Client: What is the target, and where does the antibody sit on it?

Consultant: It is a BolA protein from Rhodobacterales, possibly just one domain. The site covers a helical face and a neighbouring strand.

Client: The target sequence is MRLDAQIRDRLQAAFRPQRLEVINESAQHAGHAGDDGSGESHWRVRISDESFEGQSRIARHRAIHAAIGRDLMDRIHALAIEIG

The starting antibody Fv is VH: EVQLVESGPALVKPTQTLTLTCSFSGFSLSTTEVNISWIRQPPGKALEWLALILTSPVEDYITYSSSLKTRLTISKDTSKSQVVLTMTNMDPVDTATYYCARLHEFDPGDDDALDLWGRGTLVTVSS VL: QPVLTQPPSASGTPGQRVTISCSGSSSNIGSGSVSWYQQVPGTAPKLLIYGNNKRPSGVPDRFSGSKSATSASLAISGLQSEDEADYYCAADDPYILGYDVFGGGTKLTVL

Predicted starting complex, target first:
Amino acid sequence: MRLDAQIRDRLQAAFRPQRLEVINESAQHAGHAGDDGSGESHWRVRISDESFEGQSRIARHRAIHAAIGRDLMDRIHALAIEIG
Amino acid sequence: EVQLVESGPALVKPTQTLTLTCSFSGFSLSTTEVNISWIRQPPGKALEWLALILTSPVEDYITYSSSLKTRLTISKDTSKSQVVLTMTNMDPVDTATYYCARLHEFDPGDDDALDLWGRGTLVTVSS
Amino acid sequence: QPVLTQPPSASGTPGQRVTISCSGSSSNIGSGSVSWYQQVPGTAPKLLIYGNNKRPSGVPDRFSGSKSATSASLAISGLQSEDEADYYCAADDPYILGYDVFGGGTKLTVL
Repeated sequence: MRLDAQIRDRLQAAFRPQRLEVINESAQHAGHAGDDGSGESHWRVRISDESFEGQSRIARHRAIHAAIGRDLMDRIHALAIEIG
Repeated sequence: EVQLVESGPALVKPTQTLTLTCSFSGFSLSTTEVNISWIRQPPGKALEWLALILTSPVEDYITYSSSLKTRLTISKDTSKSQVVLTMTNMDPVDTATYYCARLHEFDPGDDDALDLWGRGTLVTVSS
Repeated sequence: QPVLTQPPSASGTPGQRVTISCSGSSSNIGSGSVSWYQQVPGTAPKLLIYGNNKRPSGVPDRFSGSKSATSASLAISGLQSEDEADYYCAADDPYILGYDVFGGGTKLTVL
């Protein structure tokens, strides 16, 4: 299973998001620092979910990272999170 | 009263691994979340962010400066109330004062900032 | 080059008001929030301003911050000799938690 599908599945399982986009940005960093040549190093998540209401920014980031999990996060060089 | 104190060697040789410890009081890492950033400042130069750890009793959230990620490891020692930063393959350009600082959430909203800093520890990498 | 540009120095006399500018871009100051840090020589930085214009407890109200488009400003009114220090602006990244970009610092001299 590709990494985008795994990230999406875990976020869907942990949340019931109104908006979920999992975007591979690795091509924008090809040949630069942090590029491991895998094509799966740099990611953006755009997500909106009712559970984020009333949570701080740090709490929202904790929840998203926990849902993705350490095993997938260790395979990613950079993750940008847009909550909205 | 919460305090942060950095400790580590004052002098390292090129290629050696640096280990820095941020010790703090007033919290138990077994029951309390704390957010720690590591920042360095070369003599006479600007501050540079290195890493963040958000601790919790269950799972830590860790991010690193993308340019330094391959050289950095951050961890916690719950029994000693410490956060540990390891930096491999030290070079003279890494000479700096190293700080640990608390990332504090200001209520309400999305505002956070480094509201509590250790005194810093100067690490010189020999040429 | 620091990502945020500050004048390297500023000066004033006791009782005056001084301002320190911080220039950035739409990707940092324009999208994130600004904080300011004071560093007295030989000491660690101390937080003065968070969230563009807010003061943490214990910071006198003679320190104030503002933000406009891609620039930020720190103002110090009623300047005192103990205000002689280095001042750094910082902008957080709106999407990558904990990632801050810093200005090069401004050395404030009290004449």

How should I read the positions and results?

Consultant: Numbering runs sequentially along each chain. Antibody residues are marked heavy or light, and unmarked ones are the target's. All structures and binding effects here are predicted, not measured. Each mutant is compared with the parent, the best design so far.

Client: What do heavy N35→W and light L97→Y do?

Consultant: The mutant is less likely to bind, by the model. In the parent, heavy N35 hydrogen-bonds to R62, and light L97 rests against R57, I58 and H61. Larger rings may crowd these spots, but no reliable pose emerges to show it.

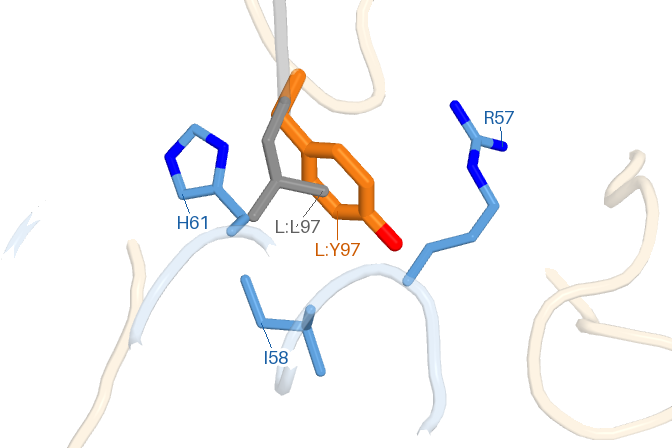
Light L97→Y near R57, I58 and H61, with the old side chain gray, the new one orange and target residues blue. Throughout, dashed lines are the polar contacts of just the one model drawn; the text goes by what most predictions agree on, which may be fewer bonds.

Client: And heavy S56→F with light P94→S?

Consultant: The model rates this less likely to bind. Heavy S56 only grazes R62, while the backbone of light P94 hydrogen-bonds to R57. Losing proline could loosen that loop, though the mutant's placement is too uncertain to tell.

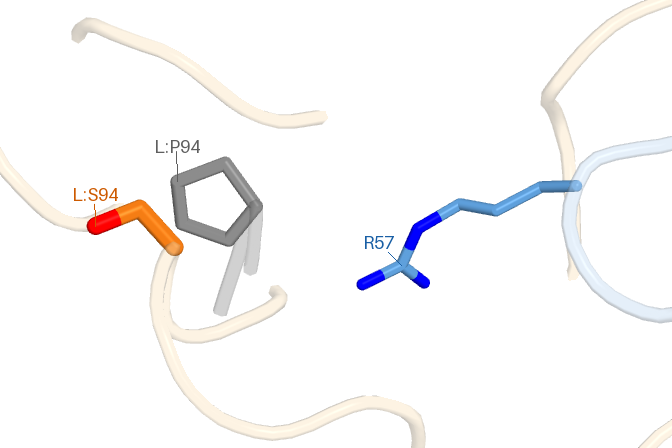
Light P94→S near R57, with the mutant laid onto the parent's pose.

Client: What about heavy E105→D with light L97→Y?

Consultant: Binding is predicted to be less likely. The shorter aspartate still reaches S56 and I58, and the tyrosine keeps leucine's contacts while adding a hydrogen bond to the I58 backbone. However, light D93 and light P94 lose their backbone bonds to R57, which may outweigh the gain.

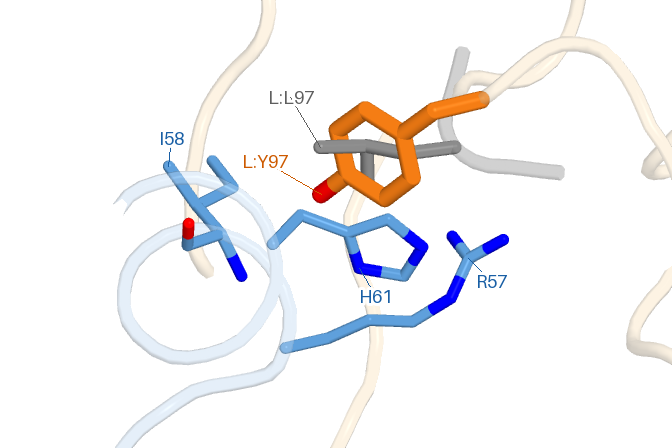
Light L97→Y beside R57, I58 and H61.

Client: Suppose we take heavy L54→P and heavy E105→K?

Consultant: That is far less likely to bind, by the model. Heavy L54 lies against I58 and R62, and heavy E105 hydrogen-bonds to S56. Proline may distort CDR-H2, and lysine brings positive charge near R57, but with no trustworthy pose both explanations are conjecture.

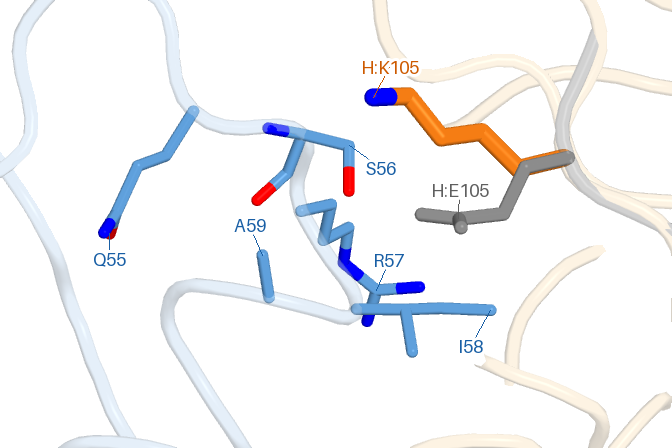
Heavy E105→K near Q55, S56, R57, I58 and A59, with the mutant laid onto the parent's pose.

Client: How do heavy T55→M and heavy Y61→N fare?

Consultant: The predicted chance of binding is about the same, so the parent stays. Heavy position 55 loses its backbone bond to R62, and asparagine keeps tyrosine's contact with H65 but not H61. The contacts don't explain why these losses cost so little.

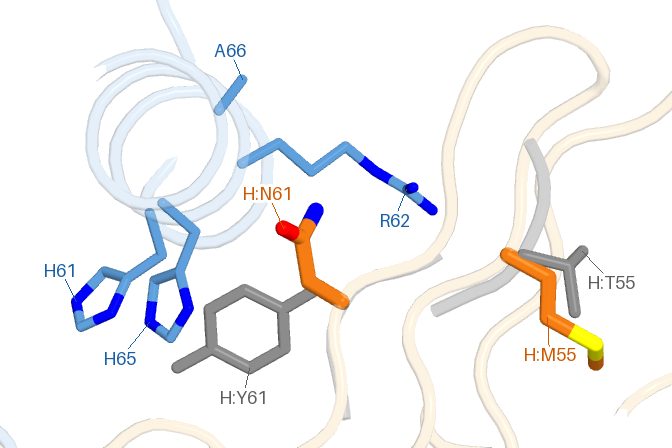
Heavy Y61→N and heavy T55→M near H61, R62, H65 and A66.

Client: And heavy Y61→M with light S31→A?

Consultant: This mutant is more likely to bind, by the model, and becomes the parent. Methionine keeps H61 and H65 and also reaches R62, while the backbone of heavy E59 gains a bond to R62. A flexible, nonpolar chain plausibly fits well among these three residues. Light position 31 makes no lasting contact either way, though an indirect contribution remains possible.

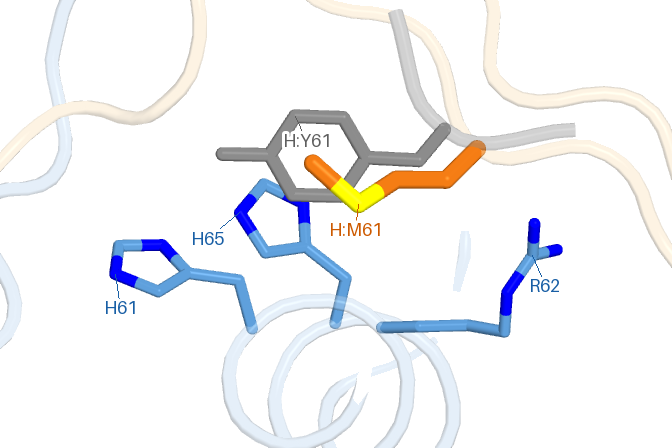
Heavy Y61→M among H61, R62 and H65.

Client: What comes of heavy S56→N with heavy M61→Y?

Consultant: The model makes binding less likely. Asparagine now leans on R62 and tyrosine hydrogen-bonds to H65, but heavy position 61 loses R62, and heavy L54 leaves I58. The new contacts apparently fail to replace the lost packing.

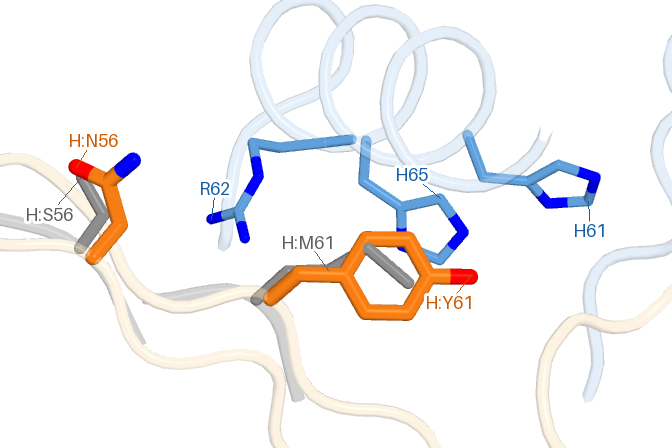
Heavy M61→Y and heavy S56→N near H61, R62 and H65.

Client: And heavy M61→Y with heavy E105→S?

Consultant: It comes out less likely to bind in the model. Tyrosine hydrogen-bonds to H65 and touches R62, but gives up H61. Serine, much shorter than glutamate, loses the bond to S56 and only brushes I58. Either loss could matter.

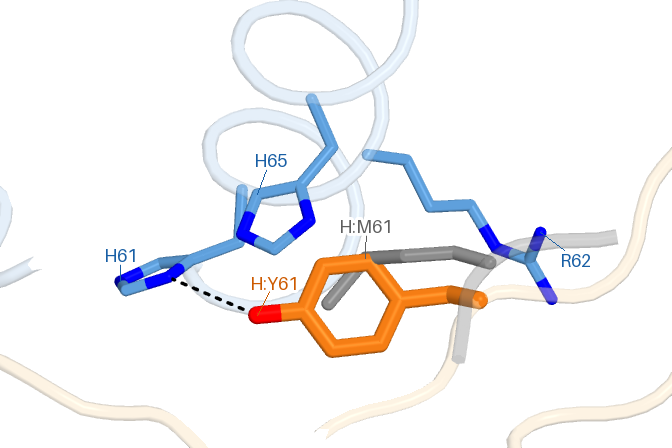
Heavy M61→Y beside H61, R62 and H65.

Client: What happens with light I96→V and light L97→W?

Consultant: Predicted binding becomes far less likely. The smaller valine loses A80, and tryptophan hydrogen-bonds to H61 but leaves I58. The pose shifts, breaking bonds from light Y95 to the I81 backbone, light D93 to R57, and heavy K69 to I76. This part of CDR-L3 seems to need a close fit of size and shape.

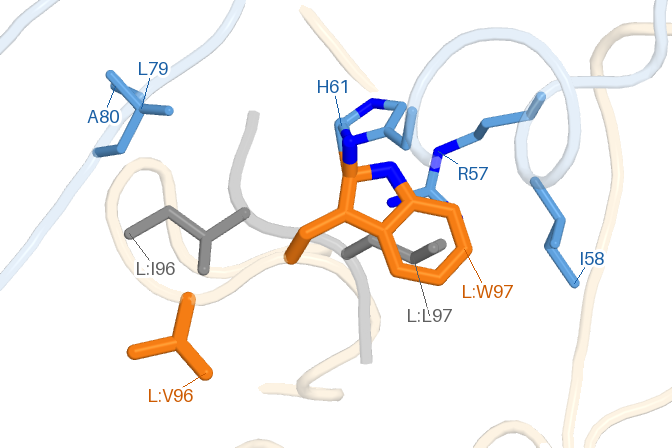
Light L97→W and light I96→V near R57, I58, H61, L79 and A80.

Client: How about heavy H104→Y and heavy D112→E?

Consultant: By the model, the pair is more likely to bind, and both are carried forward. Glutamate keeps the salt bridge to R57 and, one carbon longer, also packs against I58, although heavy L54 loses that contact. The extra reach may help, but heavy position 104, with no stable contact before or after, could act by shaping CDR-H3.

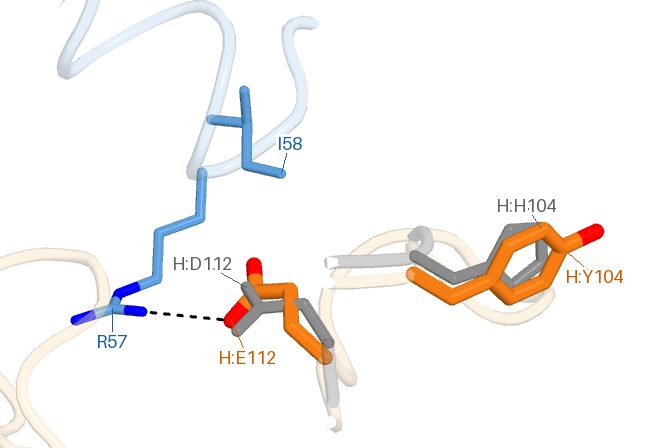
Heavy D112→E and heavy H104→Y near R57 and I58.

Client: And heavy T55→F with light P94→M?

Consultant: The model finds this far less likely to bind. Heavy F55 keeps the backbone bond to R62, but light M94 trades proline's backbone bond to R57 for contact with A80. Heavy K69 also loses its bond to M73 and its packing on I76. New salt bridges to R60 and R62 do not compensate, perhaps because proline holds CDR-L3 in a useful shape.

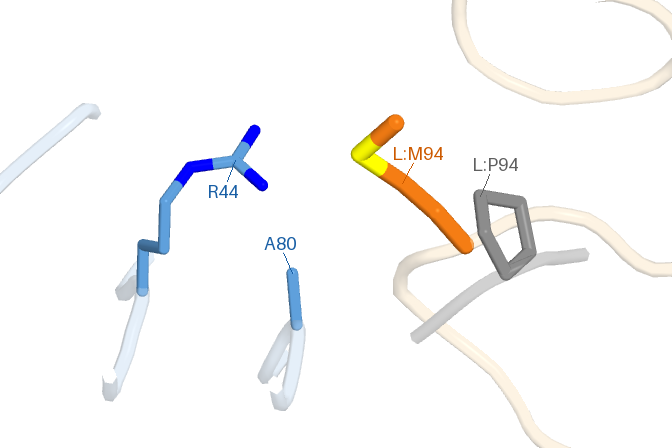
Light P94→M near R44 and A80, with the parent laid onto the mutant's pose.

Client: What do light D92→Y and light D93→Y give?

Consultant: A mutant far less likely to bind, by the model. Light D92's salt bridge to R57 becomes simple packing, and light position 93 loses its backbone bond to that arginine. Heavy K69 and heavy S67 lose contacts too. Two adjacent rings may be too bulky for this loop.

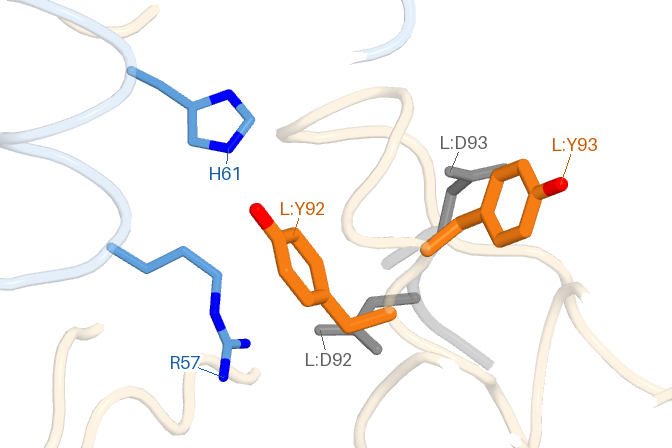
Light D92→Y and light D93→Y near R57 and H61.

Client: And light D92→Q with light D100→V?

Consultant: Binding is more likely in the model, making this the new parent. Glutamine gives up the salt bridge to R57, and light position 100 has no persistent contact in either form. The only gain is heavy K69 packing against D74, so contacts hardly explain the result. That salt bridge appears dispensable, suggesting that the tyrosine pair suffers from something besides its loss.

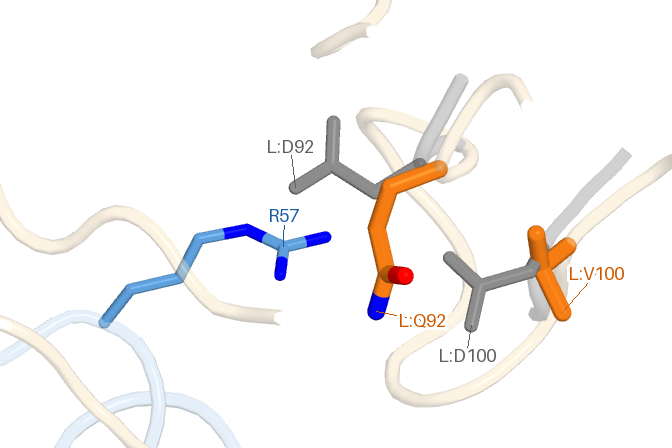
Light D92→Q and light D100→V near R57.

Client: What about heavy E105→D and heavy E112→P?

Consultant: They leave the antibody less likely to bind, by the model. Aspartate keeps S56 and I58. Proline touches I58 but cannot form the salt bridge to R57, which heavy D111 takes up. Heavy M61 loses R62, and heavy S66 and heavy S67 lose packing on H77 and A33, hinting at a wider change in fit.

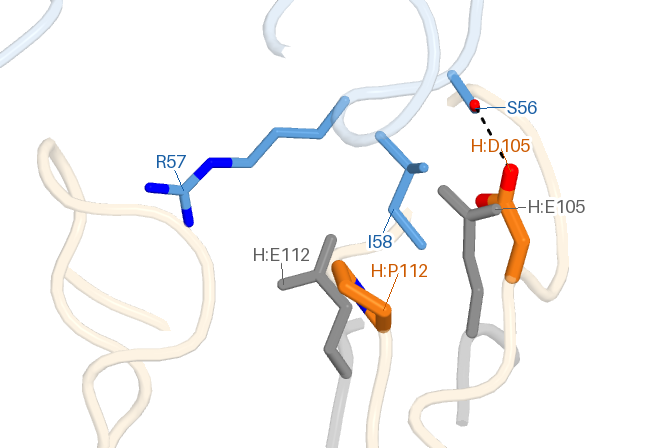
Heavy E105→D and heavy E112→P beside S56, R57 and I58.

Client: And heavy M61→Q with heavy E112→W?

Consultant: Less likely to bind is the prediction. Glutamine hydrogen-bonds to the R62 backbone but abandons H61 and H65, and heavy E59 loses its bond to R62. Tryptophan gives up the salt bridge and I58, scarcely reaching R57. New bonds from heavy E105 to the backbone of R57 and I58 seem insufficient to make up for this.

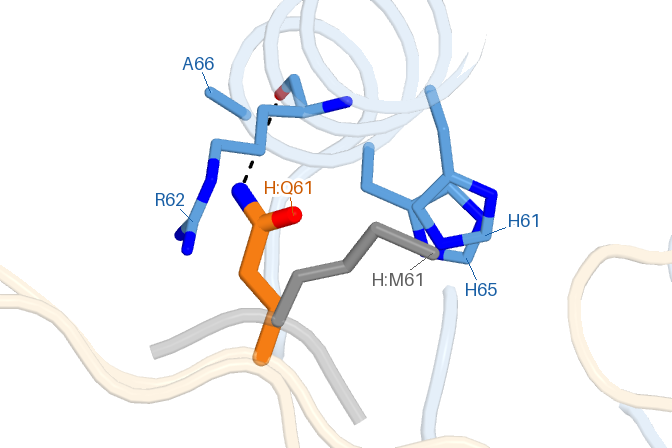
Heavy M61→Q near H61, R62, H65 and A66.

Client: Which design is best overall?

Consultant: The one carrying heavy Y61→M, heavy H104→Y, heavy D112→E, light S31→A, light D92→Q and light D100→V. By the model, it is far more likely to bind than the start, and its interface is confidently predicted.

Its sequence is VH: EVQLVESGPALVKPTQTLTLTCSFSGFSLSTTEVNISWIRQPPGKALEWLALILTSPVEDMITYSSSLKTRLTISKDTSKSQVVLTMTNMDPVDTATYYCARLYEFDPGDDEALDLWGRGTLVTVSS VL: QPVLTQPPSASGTPGQRVTISCSGSSSNIGAGSVSWYQQVPGTAPKLLIYGNNKRPSGVPDRFSGSKSATSASLAISGLQSEDEADYYCAAQDPYILGYVVFGGGTKLTVL

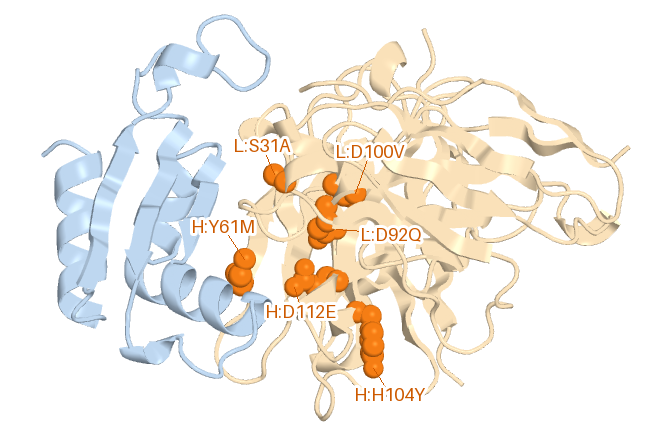
The whole final complex, with the target pale blue, the antibody pale orange and side chains that differ from the start as orange spheres.

Client: So what does this target want from a binder?

Consultant: Around R57 and I58, the predictions favor glutamate at heavy 112 for a salt bridge plus packing, glutamate at heavy 105 to reach S56, and light D93 and light P94 for their backbone bonds. On the same helix they favor flexible methionine at heavy 61, spanning H61, R62 and H65, and leucine at light 97 against I58 and H61. Along the strand, light Y95 pairs backbone to backbone with I81 and light I96 covers A80, while heavy K69 bonds to the backbone of M73 and I76.

They disfavor mutants with aromatic rings at light 92 and 93 together or at light 97, without proline at light 94, or without an acid at heavy 105 or 112. Because mutations come in pairs, these preferences are inferences. An added hydrogen bond or salt bridge is no guarantee: the predictions tend to favor keeping the packing and backbone bonds around it intact.